Review of an antibody Fv designed against a bacterial DUF1918 domain protein

The target is a DUF1918 domain-containing protein from Bacteria; the stretch modelled may be one domain of a longer chain. The binder is an antibody Fv, a VH paired with a VL. Structures and outcomes alike are computed, not measured, so real binding may differ from everything described below.

Target sequence: MFAQVGDRIVVDGIHHEGDRRAGVITAVRHADGAPPYEVRWLDDGRKSLIFPGDEAEIEHSSPTGSKV

Starting binder, VH then VL: VH: QVQLVQSGAEVKKPGSSVKVSCKASGGTLSNYLVGWVRQAPGQGLEWVGSVLPLVGITNYARKFQGRVTITADKSSNIAYMELTSLRFEDTAVYYCARGDFGNIGGILEIYVGFLDVWGQGTTVTVSS VL: QSALTQPPSASGSPGQSVTISCTGTYNDVGSDRDVSWYQQHAGKVPKLMIFEDSKRPSGVPDRFSGSKSGNTASLTVSGLQAEDEADYYCSSFAMALLTSVFGGGTKLTVL

Here is the predicted structure of the unmutated complex.
Amino acid sequence: MFAQVGDRIVVDGIHHEGDRRAGVITAVRHADGAPPYEVRWLDDGRKSLIFPGDEAEIEHSSPTGSKV
Amino acid sequence: QVQLVQSGAEVKKPGSSVKVSCKASGGTLSNYLVGWVRQAPGQGLEWVGSVLPLVGITNYARKFQGRVTITADKSSNIAYMELTSLRFEDTAVYYCARGDFGNIGGILEIYVGFLDVWGQGTTVTVSS
Amino acid sequence: QSALTQPPSASGSPGQSVTISCTGTYNDVGSDRDVSWYQQHAGKVPKLMIFEDSKRPSGVPDRFSGSKSGNTASLTVSGLQAEDEADYYCSSFAMALLTSVFGGGTKLTVL
Repeated sequence: MFAQVGDRIVVDGIHHEGDRRAGVITAVRHADGAPPYEVRWLDDGRKSLIFPGDEAEIEHSSPTGSKV
Repeated sequence: QVQLVQSGAEVKKPGSSVKVSCKASGGTLSNYLVGWVRQAPGQGLEWVGSVLPLVGITNYARKFQGRVTITADKSSNIAYMELTSLRFEDTAVYYCARGDFGNIGGILEIYVGFLDVWGQGTTVTVSS
Repeated sequence: QSALTQPPSASGSPGQSVTISCTGTYNDVGSDRDVSWYQQHAGKVPKLMIFEDSKRPSGVPDRFSGSKSGNTASLTVSGLQAEDEADYYCSSFAMALLTSVFGGGTKLTVL
């Protein structure tokens, strides 16, 4: 798994069955982009450190910030 | 209610080492950040380092890298801080502290960022 | 050598408000770093007063408030009382690195 600061992460069904939670990666511990990640959650603006598994989806941000 | 109980005061000679223990009672350390903070006489709070016992990840403040080792024993619910090559300026009260998470999302998610439960402190005196 | 700069002292009369500043570099206090505030009475262990820039733990009176703007965090103590006389430390936490820095502390005197 690989992520960069600014990427979006989506986790579903882990803590609340049927729920999806989306956040933005604000820091990456390892230089090669491996977990864990610091995430600011879109629903409440809180940050947490996550150790995502195979259930997590990473959406890489565009360098120009385009979101179409 | 969780409490952190630290080992007793120590008097050490320069060049020796000290190992301070921090035991949780009424709760666990396993899925919490355990931080170590020291305070020299008449001085402010200073970060030493931390451990996440659940995953075994550590961080040491640059000032202490090479001289500090922070560990945790999940089965006994005890964290340790060992400082070697002691100097006179290492004389301080050493606190352990735990970040209390408002909501623990289990093994995959850990809320950290503040220290809300503090041990009573362990006075380490370095004198010849 | 604190990375976070606080005034060494602050004072106010009972009932007044006092604000203690905490200024860092871009990487210490900015939009992605959580700031906490700790109170320490003489001879006592530190107590968490503010976390996540502005939130209060249960049991902390609402006359303690925190805010952050740019590279400066602030603790405001309103309705000063004698028991507010203590040292106050700000702290910034880098969550991915599991590390913190503290300010040098501010001695608050109630006149």

Binder residues carry the prefix H: or L:, while target residues have none. Numbering is sequential along each chain, not an antibody scheme. Substitutions made together are joined by a slash, and each mutant is compared with the reference, meaning the best-ranked design so far.

The site mixes greasy and charged surface. The strand residues L49, I50 and F51 form an apolar stripe, with I14 and W41 also apolar. Around them lie the basic residues R21, R29, R46 and K47, and a loop, P52 to E55, ends in the acids D54 and E55. In the starting model, CDR-H2 rests H:V55 and H:I57 on F51. CDR-H3 runs along the stripe, with backbone pairing from H:L108 to F51 and from H:I110 to L49, while H:E109 forms a salt bridge with R21. On the light chain, L:D32 and L:E52 face R40 and R46, and L:M95 and L:A96 cover the strand around E38, L49 and R29.

The first mutant is H:T58Y/H:E109Y/H:Y111F, with one substitution in CDR-H2 and the others in CDR-H3. It ranks lower, and the reference stays. In the reference, H:T58 makes a backbone H-bond to R29, H:E109 bridges R21 and H-bonds to W41 and S48, and H:Y111 H-bonds to R21 and lies against R46 and S48. The mutant's modelled pose is too uncertain for its new contacts to be read, so they cannot explain the drop or divide it among the three.

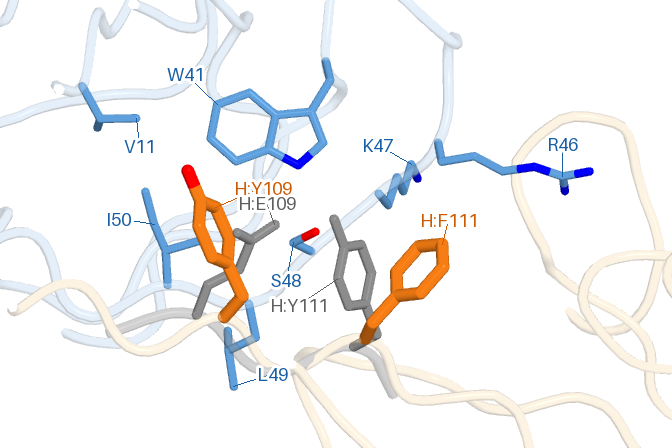
H:E109Y and H:Y111F near W41, R46, S48 and I50, with the old side chain gray, the new one orange and target residues blue. Throughout, dashed lines are the polar contacts of just the one model drawn; the description keeps to bonds found in a majority of the models.

The next mutant is H:I107H/H:E109I/L:A96I, covering two CDR-H3 positions and one in CDR-L3. It ranks higher and becomes the reference. H:I107 has little contact beyond F51; H:H107 sits among V11, I50, G53 and A56 and H-bonds to the backbone of G53. H:I109 gives up the bridge to R21 and rests on W41 and I50 instead. L:A96 touches A27 and R29, and L:I96 extends that to V28 and Y37 while keeping its backbone H-bond to R29. The larger apolar side chain at L:96 probably helps by covering more of this patch, though the substitutions are not separated.

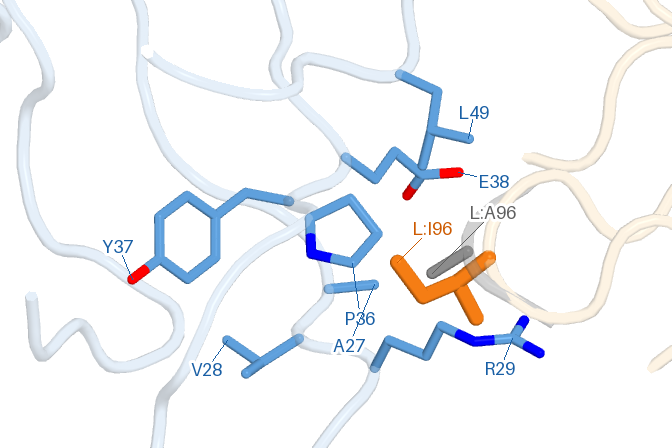
L:A96I beside A27, V28, R29 and Y37.

H:L52V/L:L98E changes a CDR-H2 residue and a CDR-L3 residue. Its predicted binding is weaker, so the reference is kept. H:L52 rests on F51, and the shorter H:V52 finds no lasting contact. L:L98 rests on L49, and L:E98 also ends up without a partner; L:M95 loses K47 and S48 as well. An acid is probably a poor replacement for an apolar side chain facing L49, but H:L52V may share the blame.

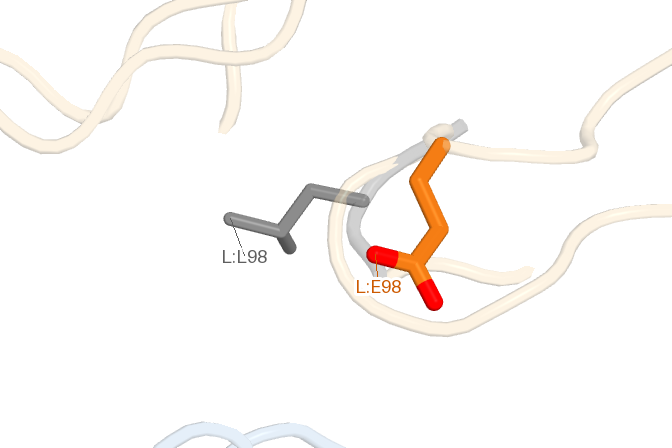
L:L98E, with the old binder laid onto the new pose and no target residue close enough to be drawn.

H:L108I/H:F114K/L:D32F places two substitutions in CDR-H3 and one in CDR-L1. The combination is predicted to impair binding and is not carried forward. H:I108 does what H:L108 did, pairing backbone to backbone with F51 and covering its side chain. H:F114 has no steady partner, whereas H:K114 comes near R46. L:D32 makes a backbone H-bond to K47 that L:F32 loses. Repulsion between H:K114 and R46, both positive, is a plausible cost.

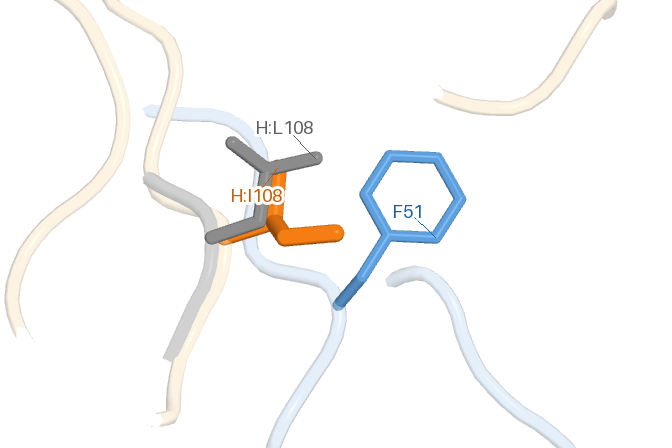
H:L108I against F51.

H:L108T/L:K55R pairs a CDR-H3 substitution with one in CDR-L2. This mutant ranks higher and becomes the reference. H:L108 covers F51, while H:T108 turns to the neighbouring loop: it touches V11, I50 and P52, H-bonds to the backbone of G53, and H-bonds to E55 through both its side chain and its backbone. H:I109 takes over the backbone pairing with F51. L:R55 now lies against R46, despite the like charge that L:K55 also had. A small polar side chain probably suits the polar loop at G53 and E55 better than leucine does, although L:K55R is not tested apart.

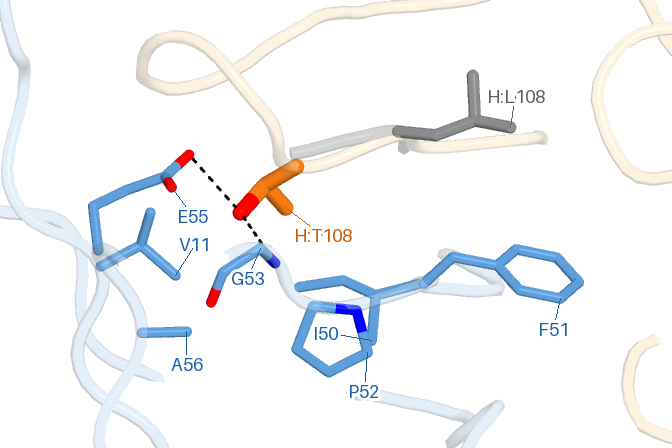
H:L108T near I50, F51, P52, G53 and E55.

H:I57Y/L:R55E/L:M95Q touches CDR-H2, CDR-L2 and CDR-L3. It is predicted to be deleterious, and the reference stands. H:I57 covers F51, but H:Y57 H-bonds to R29 instead. L:R55 lies against R46, and L:E55, though opposite in charge, makes no steady contact there. L:M95 spans E38, K47, S48 and L49; L:Q95 keeps only S48 and L49, with a side-chain H-bond to the backbone of L49. The polar glutamine may be a weaker cover for this partly apolar patch, but the blame cannot be assigned to one substitution.

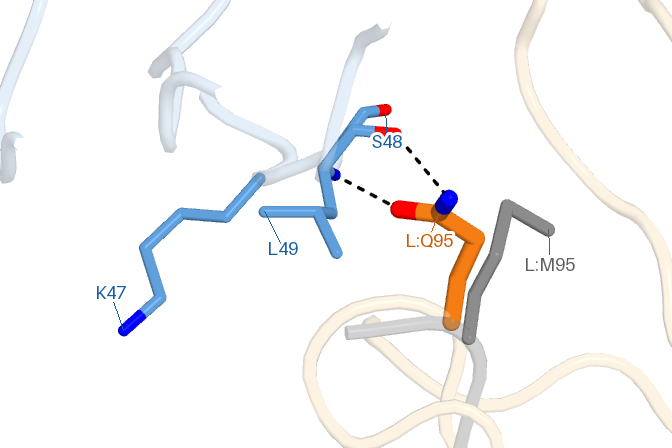
L:M95Q near K47, S48 and L49, with the old binder laid onto the new pose.

H:I57V/H:F114H/L:L98R changes CDR-H2, CDR-H3 and CDR-L3. It ranks far lower and is dropped. In the reference, H:I57 covers F51, H:F114 only grazes R46, and L:L98 rests on L49. The model gives no pose reliable enough to show what the replacements do. A charged arginine facing apolar L49 is a likely liability, but that is inferred from the reference contact alone.

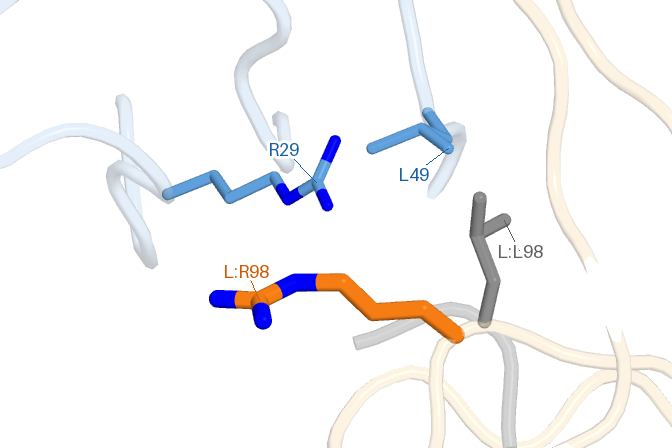
L:L98R near R29 and L49.

H:Y111V/L:R55W combines a CDR-H3 and a CDR-L2 substitution. Predicted binding is much weaker, and the reference is unchanged. H:Y111 pairs its backbone with L49 and covers F51; H:V111 keeps both and also touches L49. L:R55 lies against R46, a contact L:W55 does not make, and L:E52 loses its packing on R46 too. H:T108 also drops away from I50. These changes seem too modest to explain so large a fall.

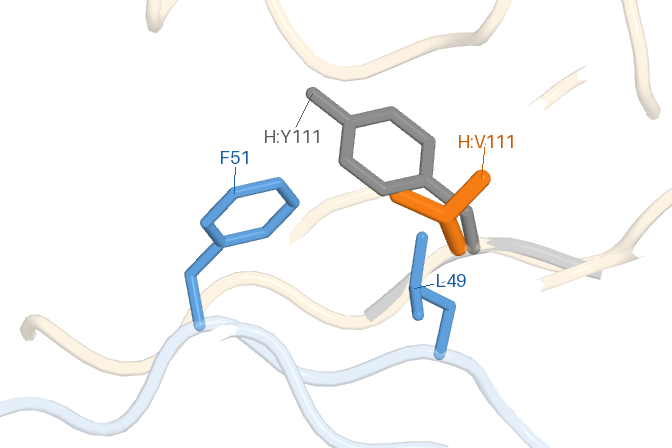
H:Y111V at L49 and F51.

H:G105H/H:V112E/L:F93E makes two substitutions in CDR-H3 and one in CDR-L3. It is predicted to improve binding and becomes the reference. H:G105 has only passing contact with the target, while H:H105 H-bonds to the backbone of D12 and G13 and covers G13 and I14. H:V112 has no steady partner, but H:E112 forms a salt bridge with R46 and H-bonds to S48. L:93 contacts nothing before or after. In the same model L:D34 bridges K47. The most likely gain is the acid at H:112 meeting a basic patch, though H:G105H may contribute.

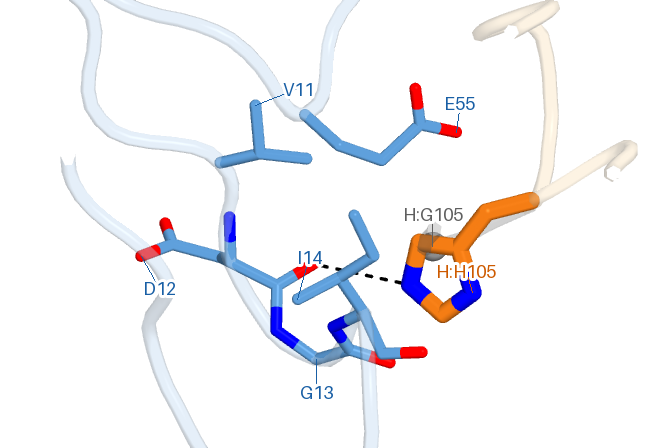
H:G105H near D12, G13 and I14.

H:I57L/L:D32N/L:M95F alters CDR-H2, CDR-L1 and CDR-L3. It is predicted to be neutral and is not adopted. H:L57 moves from F51 to R29. L:D32 is only marginally in touch with K47, and L:N32 has no steady contact. L:M95, which in this reference rests on L49 alone, gives way to L:F95 on the same residue. One apolar side chain replacing another over L49 may be why little changes.

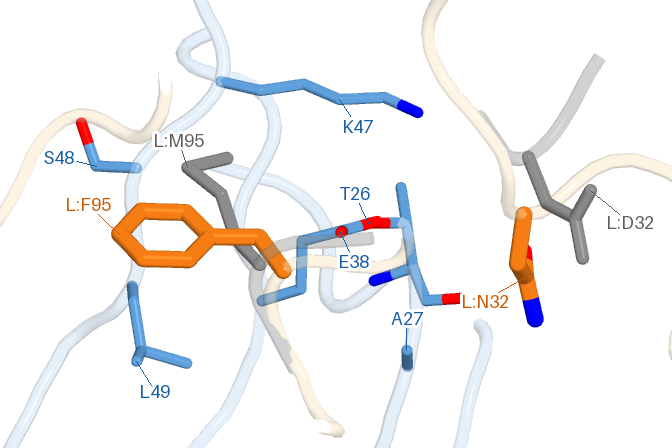
L:M95F and L:D32N near E38, K47, S48 and L49.

H:H105V/H:G106N/L:E52Q changes neighbouring CDR-H3 residues and one in CDR-L2. Its rank is essentially level with the reference, which is retained. H:V105 loses the H-bonds of H:H105 to the backbone of D12 and G13 but still touches D12 and I14. H:G106 makes slight contact with E55, whereas H:N106 H-bonds to D12. L:E52 bridges R46; L:Q52 instead H-bonds to the backbone of K47. Polar contacts lost and gained may roughly offset each other.

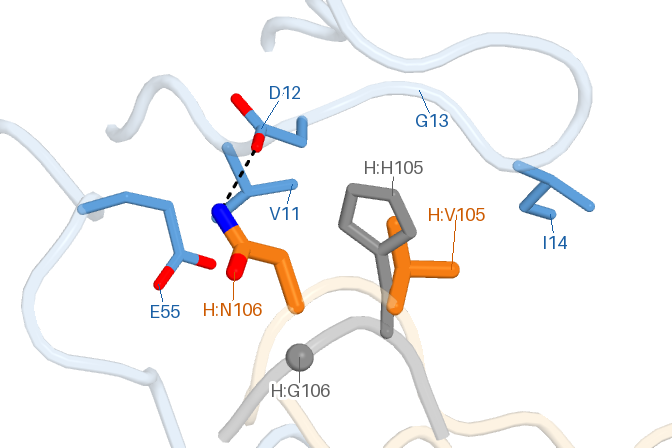
H:H105V and H:G106N near D12, G13, I14 and E55.

L:D32N/L:V35N stays within CDR-L1. Predicted binding is unchanged, and the reference remains. L:D32 has only slight contact with K47, which L:N32 does not replace, and L:35 has no steady target contact with either residue. With so little touching the target at these positions, a flat result is unsurprising.

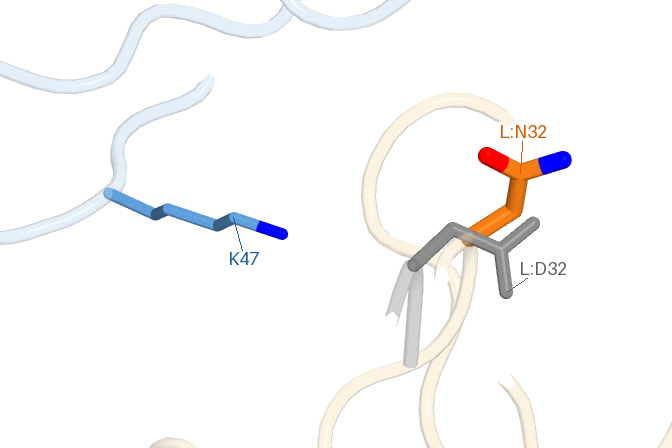
L:D32N near K47.

H:V55G/H:T108M/L:M95H changes CDR-H2, CDR-H3 and CDR-L3. It ranks far lower, and the reference is kept. The whole pose shifts. H:V55 covers F51, while H:G55 has no side chain to do so and makes a backbone H-bond to H30. H:T108 serves the loop at G53 and E55; H:M108 leaves it and returns to F51. L:H95 moves from L49 to E38 and K47. Methionine cannot make the side-chain H-bonds that threonine does, a probable part of the loss, but the shifted pose prevents a clean attribution.

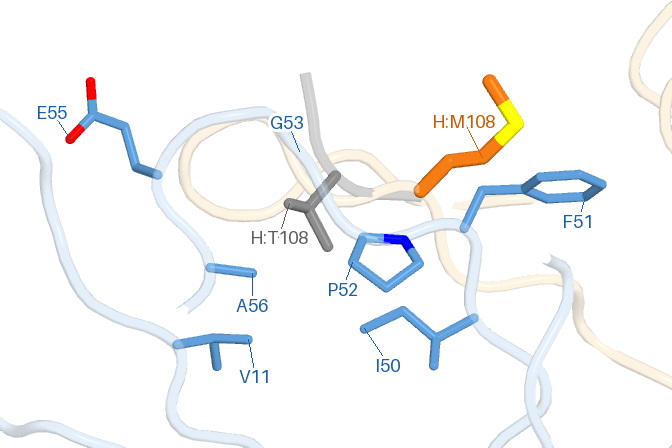
H:T108M near I50, F51, P52, G53 and E55.

H:L52M/H:I109V/H:E112K covers one CDR-H2 and two CDR-H3 positions. It is predicted to be strongly deleterious and goes no further. H:M52 keeps the contact with F51 and adds L49. H:V109 keeps the backbone pairing with F51 and also touches its side chain. H:E112 bridges R46 and H-bonds to S48, but H:K112 sets a positive charge near R46. That charge reversal is the likeliest cause, as the other two positions lose no contact.

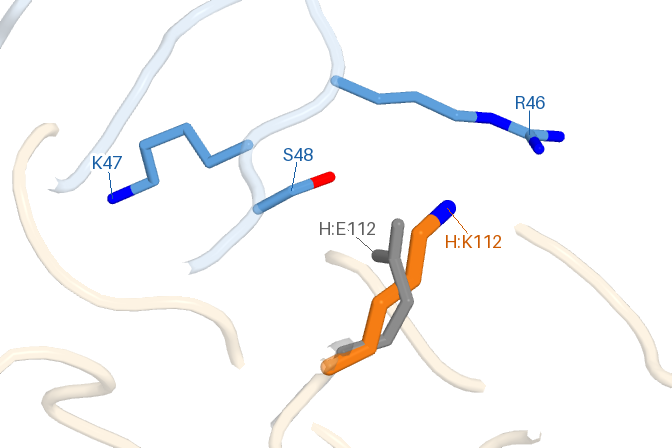
H:E112K near R46, K47 and S48.

H:L52V/L:M95S pairs CDR-H2 with CDR-L3. Predicted binding is much weaker, and the reference holds. Here H:V52 still covers F51, as H:L52 does. L:M95 rests on L49, while L:S95 has only a faint contact with E38. Elsewhere, H:E112 loses its bridge to R46, and L:D34 loses K47 as L:D32 gains it. Serine is probably too small and polar to cover L49, though the lost bridges may matter as much.

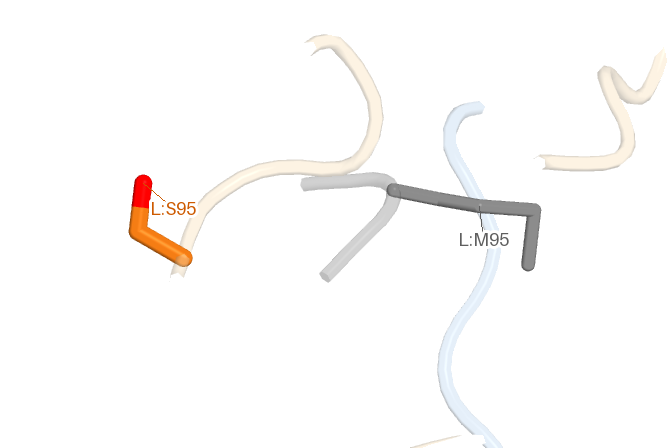
L:M95S, with the old binder laid onto the new pose and no target residue close enough to be drawn.

H:I57R/L:S31G/L:D32L changes CDR-H2 and two adjacent CDR-L1 residues. It is predicted to be neutral, and the reference carries on. H:R57 still lies against F51, as H:I57 does. L:S31 and L:D32 make only slight contact with K47, and L:G31 and L:L32 make none that lasts. L:I96 loses its backbone H-bond to R29 while L:L97 comes to rest on that residue. The retained contact with F51 may be why arginine is tolerated.

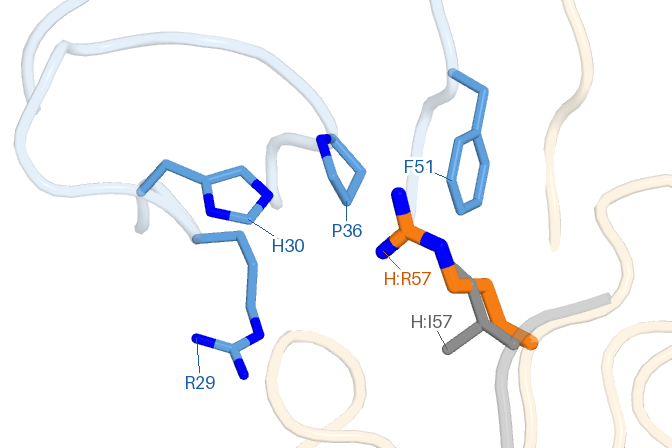
H:I57R near R29, H30, P36 and F51.

H:I57L/H:D100T/L:D32N spans CDR-H2, CDR-H3 and CDR-L1. It ranks higher and becomes the reference. H:L57 again moves from F51 to R29. H:100 has no steady target contact as aspartate or threonine, and L:N32 loses the slight touch on K47. H:H105 also gives up its H-bond to the backbone of D12. The contacts do not explain the gain. H:I57L and L:D32N were neutral alongside L:M95F, so H:D100T, or keeping L:M95, may make the difference, but neither is isolated.

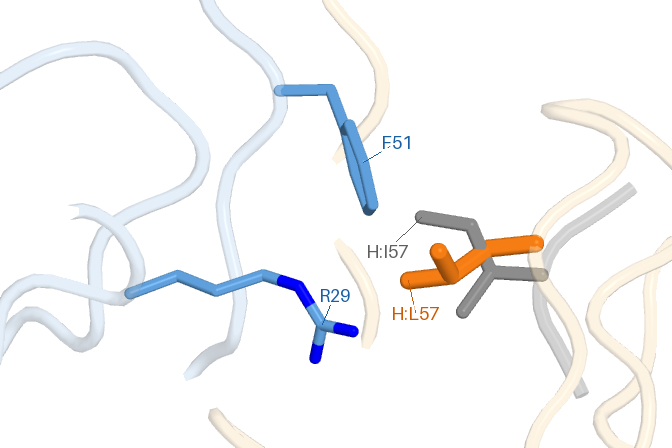
H:I57L near R29 and F51.

This last mutant is the best overall and ranks far above the starting design. It carries H:I57L, H:D100T, H:G105H, H:I107H, H:L108T, H:E109I, H:V112E, L:D32N, L:K55R, L:F93E and L:A96I. In its confidently modelled interface, H:E112 bridges R21 rather than R46 and still H-bonds to S48.

Best binder, VH then VL: VH: QVQLVQSGAEVKKPGSSVKVSCKASGGTLSNYLVGWVRQAPGQGLEWVGSVLPLVGLTNYARKFQGRVTITADKSSNIAYMELTSLRFEDTAVYYCARGTFGNIHGHTIIYEGFLDVWGQGTTVTVSS VL: QSALTQPPSASGSPGQSVTISCTGTYNDVGSNRDVSWYQQHAGKVPKLMIFEDSRRPSGVPDRFSGSKSGNTASLTVSGLQAEDEADYYCSSEAMILLTSVFGGGTKLTVL

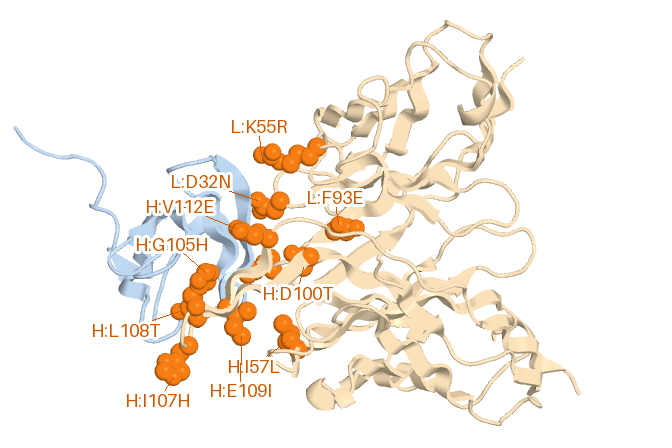
The whole complex, with the target pale blue, the binder pale orange and the side chains that differ from the start shown as orange spheres.

Taken together, the predictions favor a binder that covers the L49 to F51 stripe with apolar side chains and places polar or acidic ones at its edges. In CDR-H2, H:L52 and H:V55 rest on F51 and are best left alone: every mutant that changes them ranks lower, always with other substitutions present. H:57 is more forgiving, with leucine and arginine tolerated, while tyrosine and valine appear only in losing combinations.

In CDR-H3, the predictions favor a small side chain that can H-bond at H:108, where threonine serves G53 and E55; isoleucine and methionine both occur in weaker mutants. They favor an acid at H:112, facing R21, R46 and S48, and disfavor a lysine there. Isoleucine at H:109 goes with a gain, and tyrosine or valine with losses. H:Y111 is worth keeping, since phenylalanine and valine both come with weaker predictions. Histidine at H:105 comes with a gain, but valine later proves neutral, so its side-chain H-bonds may not be essential.

On the light chain, isoleucine at L:96 suits the patch around A27, V28 and Y37. L:95 wants an apolar side chain over L49: phenylalanine is neutral, while glutamine, histidine and serine all appear in losing mutants. L:L98 should stay apolar, as both glutamate and arginine accompany losses. At L:55, arginine comes with a gain despite sitting near R46, whereas glutamate and tryptophan do not. L:32 tolerates change, asparagine included.

What to avoid, on these predictions, is added positive charge near R46, charged side chains facing L49, and small or polar replacements where F51 and L49 need cover. Because nearly every substitution was tested in company, these are leanings, and single-substitution tests of H:D100T, H:V112E and H:L108T would sharpen them most.